The target is a GSKIP domain-containing protein from Serendipita, possibly a single domain of it: MAAASTENFYKAELNRTMRENAFGLKSWTMIPASSTADELHSAVVRVELLEGMTVYIRLTYVGYEIIADPSTQESQSPQMEISESLDELLRALSPAFNQAYTEKLMTRLNRVLVH

The starting design is a 94-residue minibinder: DRREEERLKEQIKIEILEMRAEKEARRRFRAAERASLGLPPRPPRLTADEVDRIIEEAVDEVLDGPESRDPAELRASAIQAAPAILARLDARRR

Predicted complex (target, then binder):
């Protein structure tokens, strides 16, 4: 089946961005679209941080934000700021991710800057 | 050697700009969705000249601060500072 162009733009983008940032995470899983009206204009991922904490991240046209577990039916409003990039959000949230990010950056710069 | 230090500064600036360009490309995808919904465009966060200036100042601060002029130590300091430099770019608006 090759109908990828009919898929949710945010689902594809979030999946790609999660693959790029997986180096600093324990695991991640895309959450299937719910029956709510926002399924075409957002995407949600469940992320297990290296610290052992599980968070849910939603991508919309405004950016990335931490949300409550969509399966609990509880109405919780996360108070965290919306981030323009996933690595910005993860670096603020997870010291272990920030450390892994720094190590990845050092490797990239060492590869480029070696004489 | 001052020429070697300047080349290091330029190499670091280029790499940081490449990483920022990757982030900007992802923002363009979201901007396209915003336009398709009929929403007004967001103003650009920074011009290219503002980005260059912020990176140059941040790199100069890191590389001009250490007492040692050992290129390896200067490079390590700049690499350790790169996440903060990127965060400054992400936070700046105007």

The site includes the target's helical stretch from Tyr101 to Val114, which mixes hydrophobic side chains with the charged Arg108. It also takes in helical residues from Phe9 to Thr17, the strand and loop around Tyr61, and a largely acidic segment from Glu81 to Arg91. Every structure and outcome described here is computed rather than measured. A script chooses the changes, and each round is compared with the parent, the best design up to that point. The starting design cannot be placed reliably on the target.

Round 1 puts phenylalanine in place of Arg34 and leucine in place of Ile79, and the variant ranks lower. Both changes, in the binder's first and third helices respectively, give hydrophobic side chains. Neither design has a dependable binding mode, so contacts cannot explain the drop.

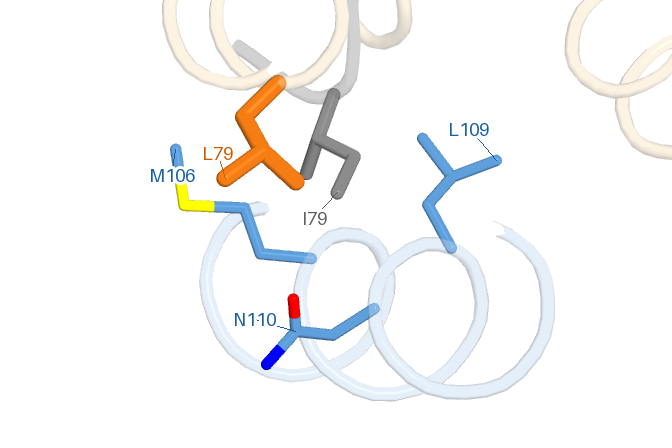
Leucine in place of binder Ile79 near target Met106, Leu109 and Asn110, with the old side chain gray, the new one orange and target residues blue. Only one of the repeated predictions is pictured each time, with dashes for its possible hydrogen bonds; some don't hold up in repeat predictions, and the text doesn't count them.

In round 2, asparagine in place of Arg75 is expected to hurt. A long, positive side chain in the third helix becomes a short amide that is less suited to helices. That may matter, but the placement remains too uncertain to say.

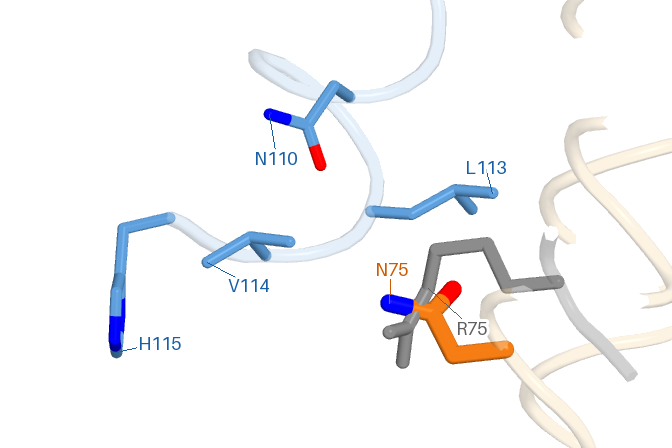
Asparagine in place of binder Arg75, with target Asn110, Leu113, Val114 and His115.

Round 3 combines lysine in place of Gln11, valine in place of Ile12 and valine in place of Ile79, and computed binding goes up. A well-defined complex now emerges. Binder Lys11 and Val12, in the first helix, both rest on target Leu113, while binder Val79 meets target Met106 and Asn110. The compact valines and the hydrocarbon stem of lysine plausibly suit this greasy helical face, although no single change can be credited. All three carry forward in the new parent.

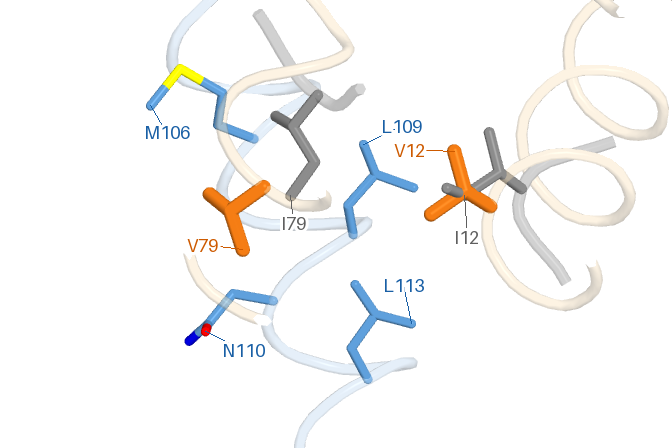
Valine in place of binder Ile79 and Ile12, with target Met106, Leu109, Asn110 and Leu113.

With aspartate in place of Glu15, round 4 ranks far lower. The parent's glutamate, in the first helix, lies against target Arg108, Leu109 and Val112 and forms a salt bridge with the arginine. The variant has no reliable placement. Aspartate keeps the charge but has one less methylene, so it probably offers too little nonpolar surface and holds its carboxylate too near the hydrophobic residues.

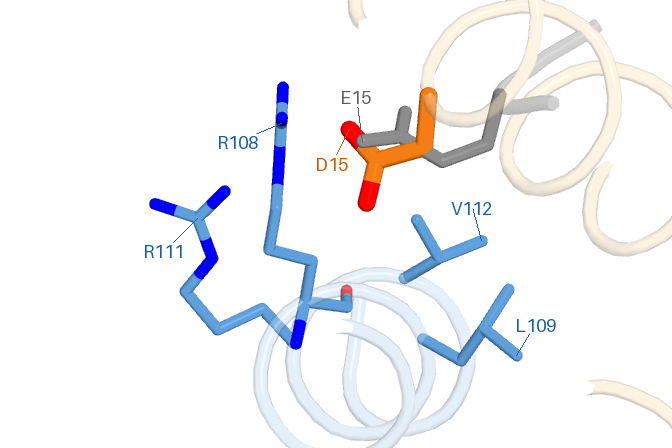
Aspartate in place of binder Glu15, with target Arg108, Leu109 and Val112.

Glutamate in place of Lys11 and histidine in place of Arg42, in round 5, are expected to reduce affinity greatly. In the parent, Lys11 covers target Leu113, and Arg42, in a loop, leans on target Val62. Both changes shorten a hydrocarbon stem and one reverses a charge. Either could account for the complex becoming uncertain.

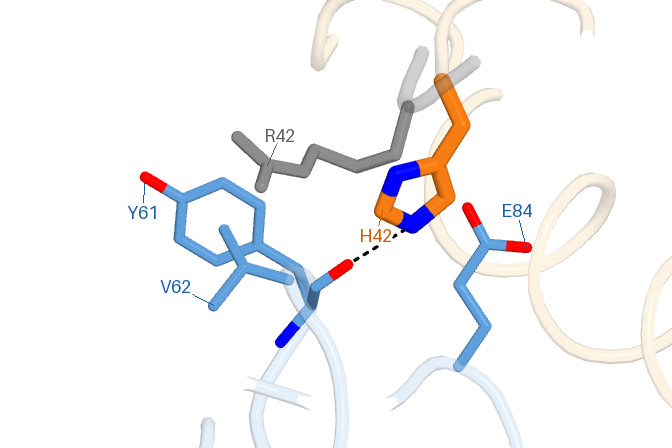
Histidine in place of binder Arg42, with target Tyr61, Val62 and Glu84.

Round 6 tests methionine in place of Arg75, which is inferior by the score. The arginine lies against target Leu113, a contact that methionine might seem able to keep, yet the model no longer settles on a binding mode. The charged tip may contribute something that the contacts do not reveal.

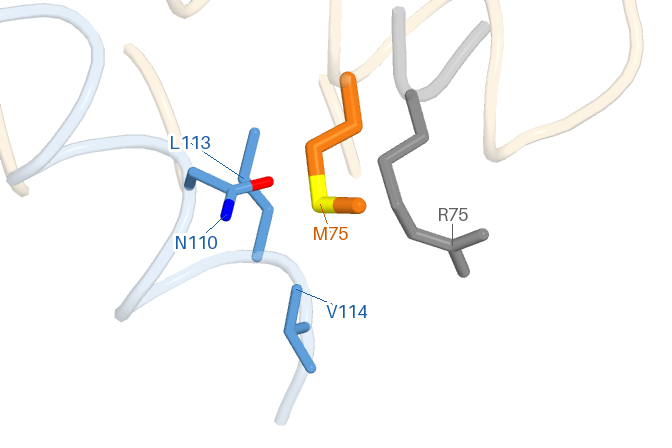
Methionine in place of binder Arg75, laid onto the parent's pose, with target Asn110, Leu113 and Val114.

Computed binding goes down sharply in round 7, with methionine in place of Ile16 and isoleucine in place of Leu39. Binder Ile16, in the first helix, only grazes target Leu105, while the loop residue Leu39 sits on target Tyr61. Both positions stay hydrophobic, so the loss of a defined complex suggests that shape matters at one or both.

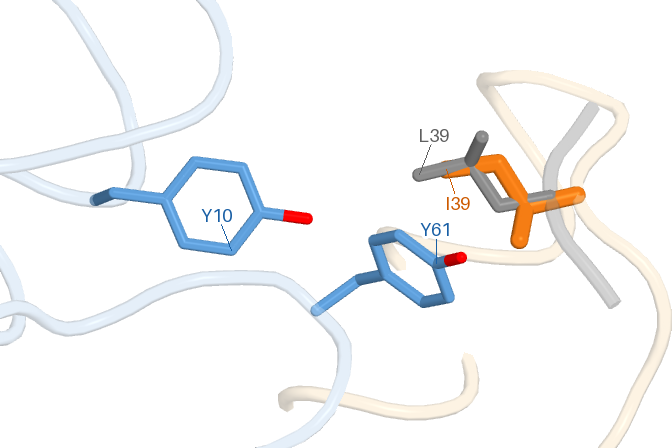
Isoleucine in place of binder Leu39, with target Tyr10 and Tyr61.

Round 8 brings valine in place of Glu15, lysine in place of Arg26 and tyrosine in place of Val79, and the result is far inferior by the score. Valine cannot keep the salt bridge to target Arg108. Binder Arg26 pairs with target Glu20 but also lies against the like-charged target Arg16, a conflict that lysine would preserve. Tyrosine may be too bulky where Val79 meets target Met106 and Asn110. The variant cannot be placed with confidence, and the three effects cannot be separated.

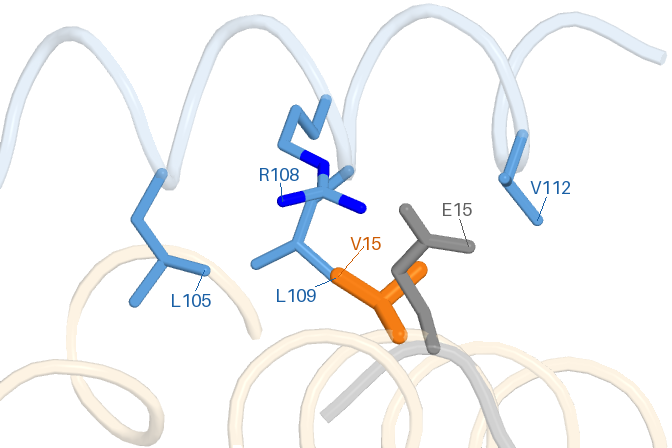
Valine in place of binder Glu15, with target Leu105, Arg108, Leu109 and Val112.

In round 9, leucine in place of Ala82 together with alanine in place of Pro83 ranks far lower. These third-helix neighbours fit against the target helix, Ala82 at Leu105 and Pro83 at Thr102 and Met106. The variant's position is unresolved, perhaps because leucine crowds a close approach or because alanine gives up the packing of the proline ring.

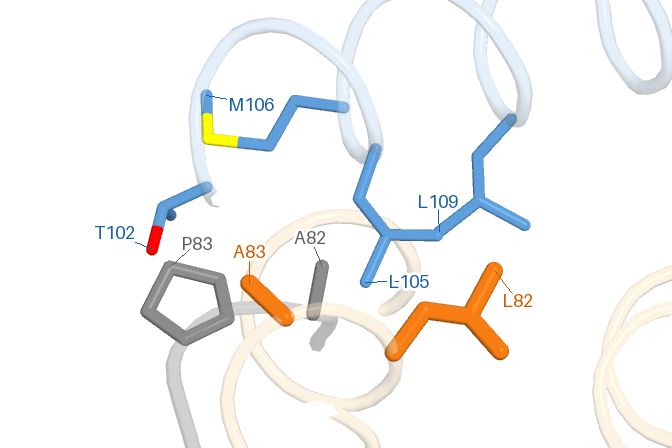
Alanine in place of binder Pro83 and leucine in place of Ala82, laid onto the parent's pose, with target Thr102, Leu105 and Met106.

Tyrosine in place of Arg7 and glycine in place of Asp90 are expected to hurt in round 10. Binder Arg7 hardly reaches target His115, whereas binder Asp90 forms a salt bridge with target Arg91. Glycine removes that charge and tends to loosen a helix. This is a plausible, though not isolated, reason why the binding mode becomes doubtful.

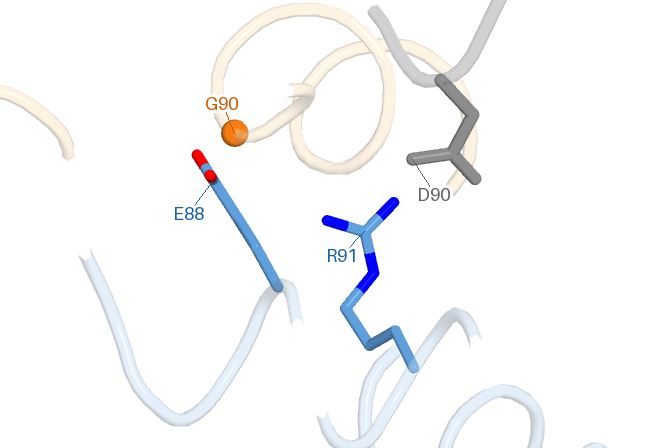
Glycine in place of binder Asp90, laid onto the parent's pose, with target Glu88 and Arg91.

Round 11 has valine in place of Arg26, tyrosine in place of Arg34 and phenylalanine in place of Leu86, and computed binding goes down. Valine removes both the attraction to target Glu20 and the repulsion from target Arg16. Rigid rings replace Arg34, which rests on target Tyr61, and Leu86, which nestles among target Arg91, Tyr101, Thr102 and Leu105. The enclosed leucine position may have little spare room, but no trustworthy complex is available to confirm this.

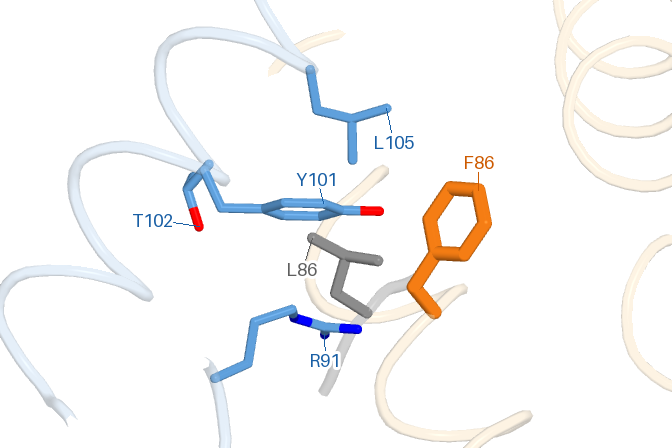
Phenylalanine in place of binder Leu86, with target Arg91, Tyr101, Thr102 and Leu105.

Phenylalanine in place of Arg75, in round 12, is expected to reduce affinity substantially. The arginine's contact with target Leu113 gives way to an undefined interface. Asparagine, methionine and phenylalanine each fare worse than arginine here, which suggests that length combined with positive charge matters more than hydrophobicity.

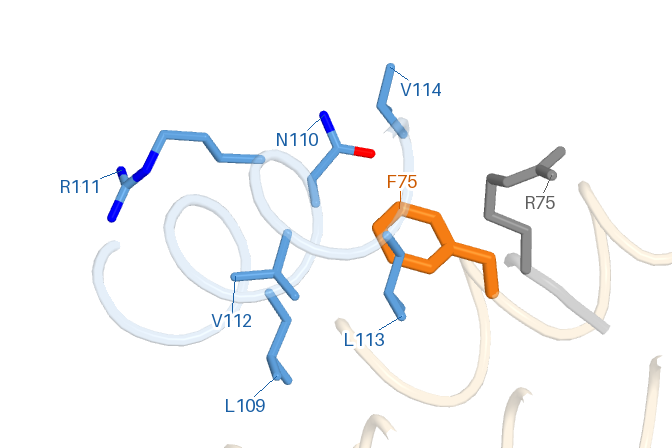
Phenylalanine in place of binder Arg75, laid onto the parent's pose, with target Leu109, Asn110, Leu113 and Val114.

Round 13 pairs lysine in place of Arg27 with histidine in place of Ala82, and it ranks far lower. The first change conserves the charge of a residue that only brushes target Glu84. The second puts a polar ring where alanine meets target Leu105. The variant lacks a clear placement, and crowding at position 82 would fit both this round and round 9, though neither isolates it.

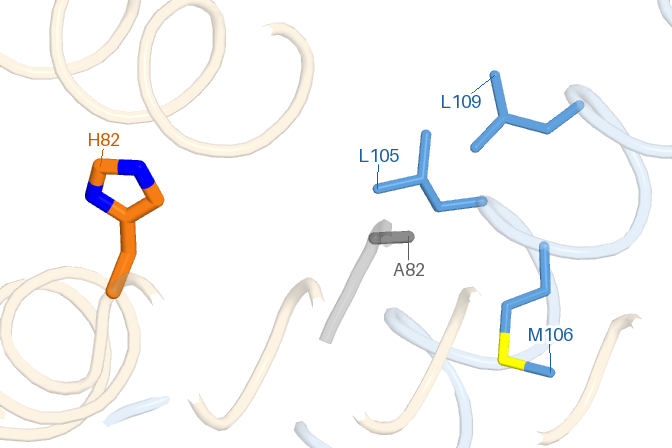
Histidine in place of binder Ala82, laid onto the parent's pose, with target Leu105, Met106 and Leu109.

For round 14, tyrosine in place of Leu37, methionine in place of Leu86 and threonine in place of Asp90 are expected to hurt considerably. Binder Leu37 makes only glancing contact with target Tyr10. Methionine alters the shape that fits between target Arg91, Tyr101, Thr102 and Leu105, and threonine cannot form a salt bridge with Arg91. Any of these could be why the complex is no longer well defined.

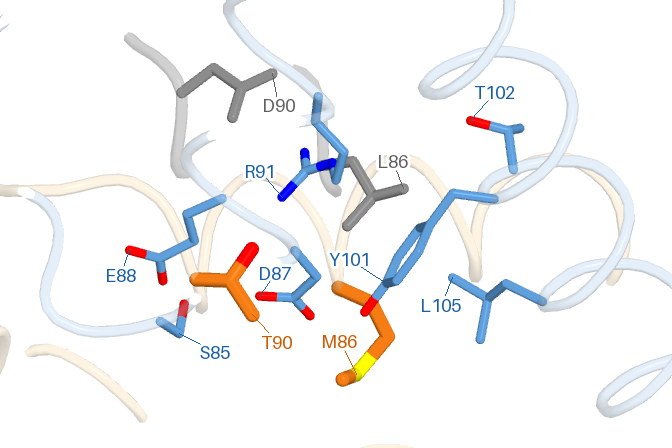
Methionine in place of binder Leu86 and threonine in place of Asp90, laid onto the parent's pose, with target Arg91, Tyr101, Thr102 and Leu105.

The round 15 variant, with glutamine in place of Glu15 and serine in place of Phe29, is inferior by the score. Glutamine keeps the length of glutamate but lacks the charge that pairs with target Arg108. Serine removes the first-helix ring that lies against target Phe9. The binding mode becomes uncertain, and the lost aromatic contact could be responsible as easily as the lost charge.

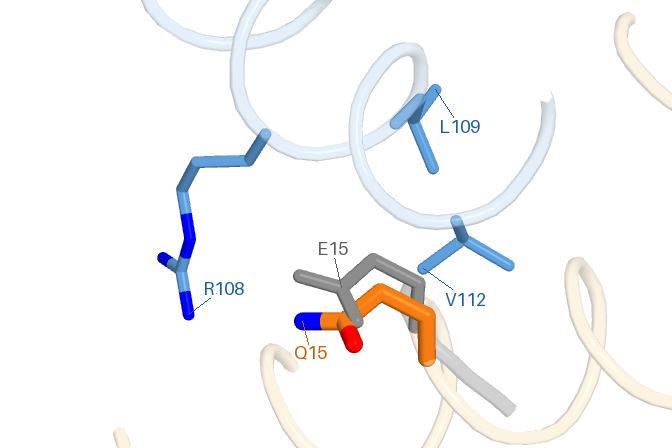
Glutamine in place of binder Glu15, with target Arg108, Leu109 and Val112.

Round 16 places leucine at the binder's Ile16 and lysine in place of Arg30, and computed binding goes down steeply. Ile16 is only a marginal partner for target Leu105, but Arg30 lies on target Phe9 and donates a hydrogen bond to the backbone of target Glu84. Lysine lacks the flat guanidinium group that may support this arrangement. The variant has no secure placement, and a role for the leucine cannot be excluded.

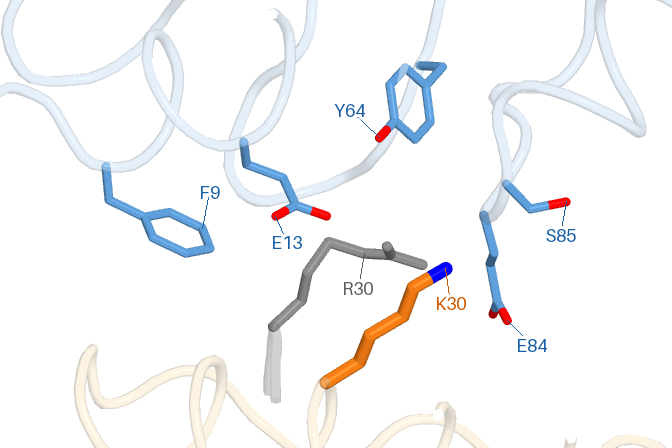
Lysine in place of binder Arg30, with target Phe9, Glu13, Tyr64 and Glu84.

With aspartate in place of Glu33, round 17 ranks far higher. The glutamate, in the first helix, lies against target Phe9, whereas the aspartate contacts target Tyr10 and hydrogen-bonds to it. Binder Arg30 also gains packing against target Tyr10 and Tyr61, and binder Arg26 against target Glu13. The shorter side chain apparently positions its carboxylate well for the tyrosine and lets this part of the helix seat more closely. This design becomes the parent.

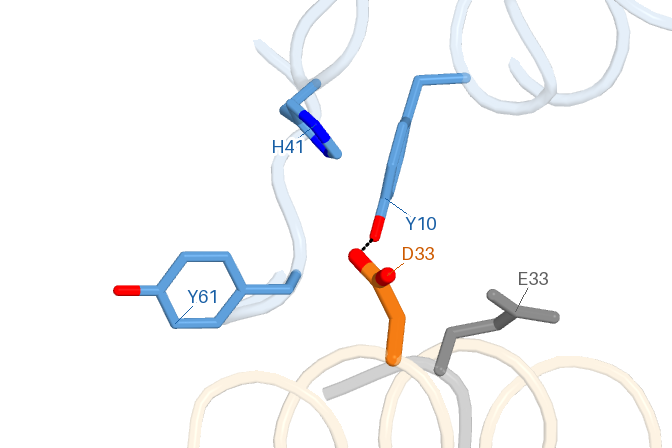
Aspartate in place of binder Glu33, with the old binder laid onto the new pose, beside target Tyr10, His41 and Tyr61.

In round 18, alanine in place of Arg26 and isoleucine in place of Arg42 are expected to enhance affinity. Alanine keeps contact with target Glu13, gives up the salt bridge to target Glu20 and escapes the positive charge of target Arg16. Isoleucine packs against target Val62, which the arginine in this parent only skims. Elsewhere, binder Arg45 gains a backbone hydrogen bond to target Glu84, while binder Arg30 loses its salt bridge to that residue. Reduced repulsion and better nonpolar contact may both contribute, and both changes are kept.

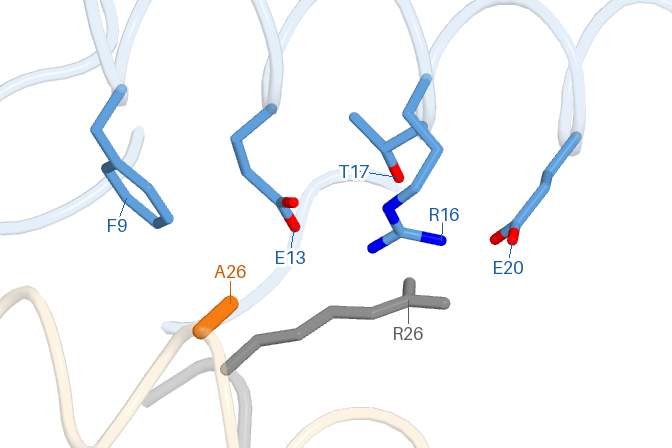
Alanine in place of binder Arg26, with target Glu13, Arg16 and Glu20.

Round 19 combines valine in place of Glu15 with asparagine in place of Lys23, and it is superior by the score. Valine loses the salt bridge but still packs against target Arg108, Leu109 and Val112. Asparagine stays against target Ser85, trading lysine's hydrogen bond there and its salt bridge with target Asp87 for a hydrogen bond to Asp87. Binder Glu22 switches its salt bridge from target Arg108 to target Arg16, and binder Met19 gains contact with target Tyr101. Binder Phe29 leaves target Tyr10, and binder Ile42 leaves target Val62. Both changes carry forward. Their effects are not separated, but the large drop in round 8 evidently reflects valine's companion changes or the earlier parent.

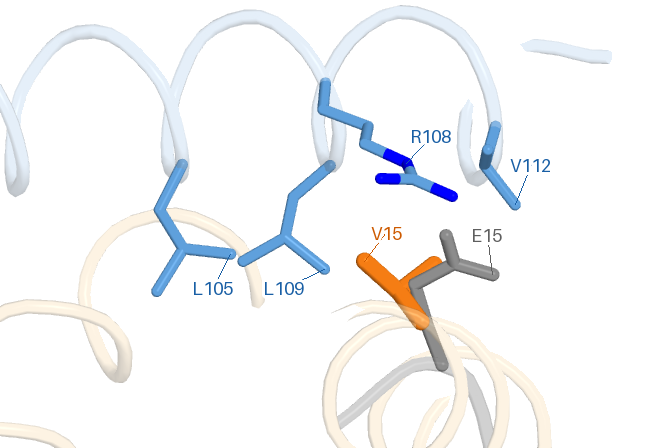
Valine in place of binder Glu15, with target Leu105, Arg108, Leu109 and Val112.

The round 19 design is the best overall, ranking far higher than the start and having a confidently predicted interface. It carries Lys11, Val12, Val15, Asn23, Ala26, Asp33, Ile42 and Val79: DRREEERLKEKVKIVILEMRAENEAARRFRAADRASLGLPPIPPRLTADEVDRIIEEAVDEVLDGPESRDPAELRASAVQAAPAILARLDARRR

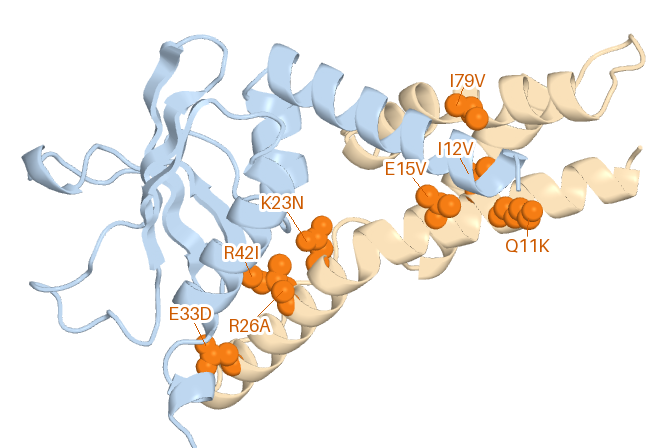
The final complex, with the target pale blue, the binder pale orange and the side chains that differ from the start as orange spheres.

The predictions favor a binder that covers the target helix from Tyr101 to Leu113 with mostly small or medium nonpolar side chains. Binder Leu8, Val12, Val15, Ile16 and Met19 supply these from the first helix, and Val79, Ala82, Pro83 and Leu86 from the third. The long stems of binder Lys11 and Arg75 help cover target Leu113.

At the target's aromatic patch, the models favor a short hydrogen-bond acceptor at binder position 33 facing target Tyr10, which is the clearest gain from a single change. Around it, binder Phe29 meets target Phe9, binder Arg30 spans target Tyr10, Tyr61 and the Glu84 backbone, and binder Arg34, Leu37 and Leu39 surround target Tyr61. The favored design also sets acidic residues at positions 18, 22 and 90 against target Arg108, Arg16 and Arg91 respectively, and arginines at 45 and 92 against target Glu88 and Glu81. It has an amide at 23 beside target Asp87 and a small neutral residue at 26.

The predictions argue most directly against aspartate at binder position 15 and against replacing Arg75. With less certainty, because these changes come only in combinations, they discourage larger side chains at 79 and 82, reshaping Ile16 or Leu86, removing the acid at 90, and keeping a positive charge at 26 near target Arg16.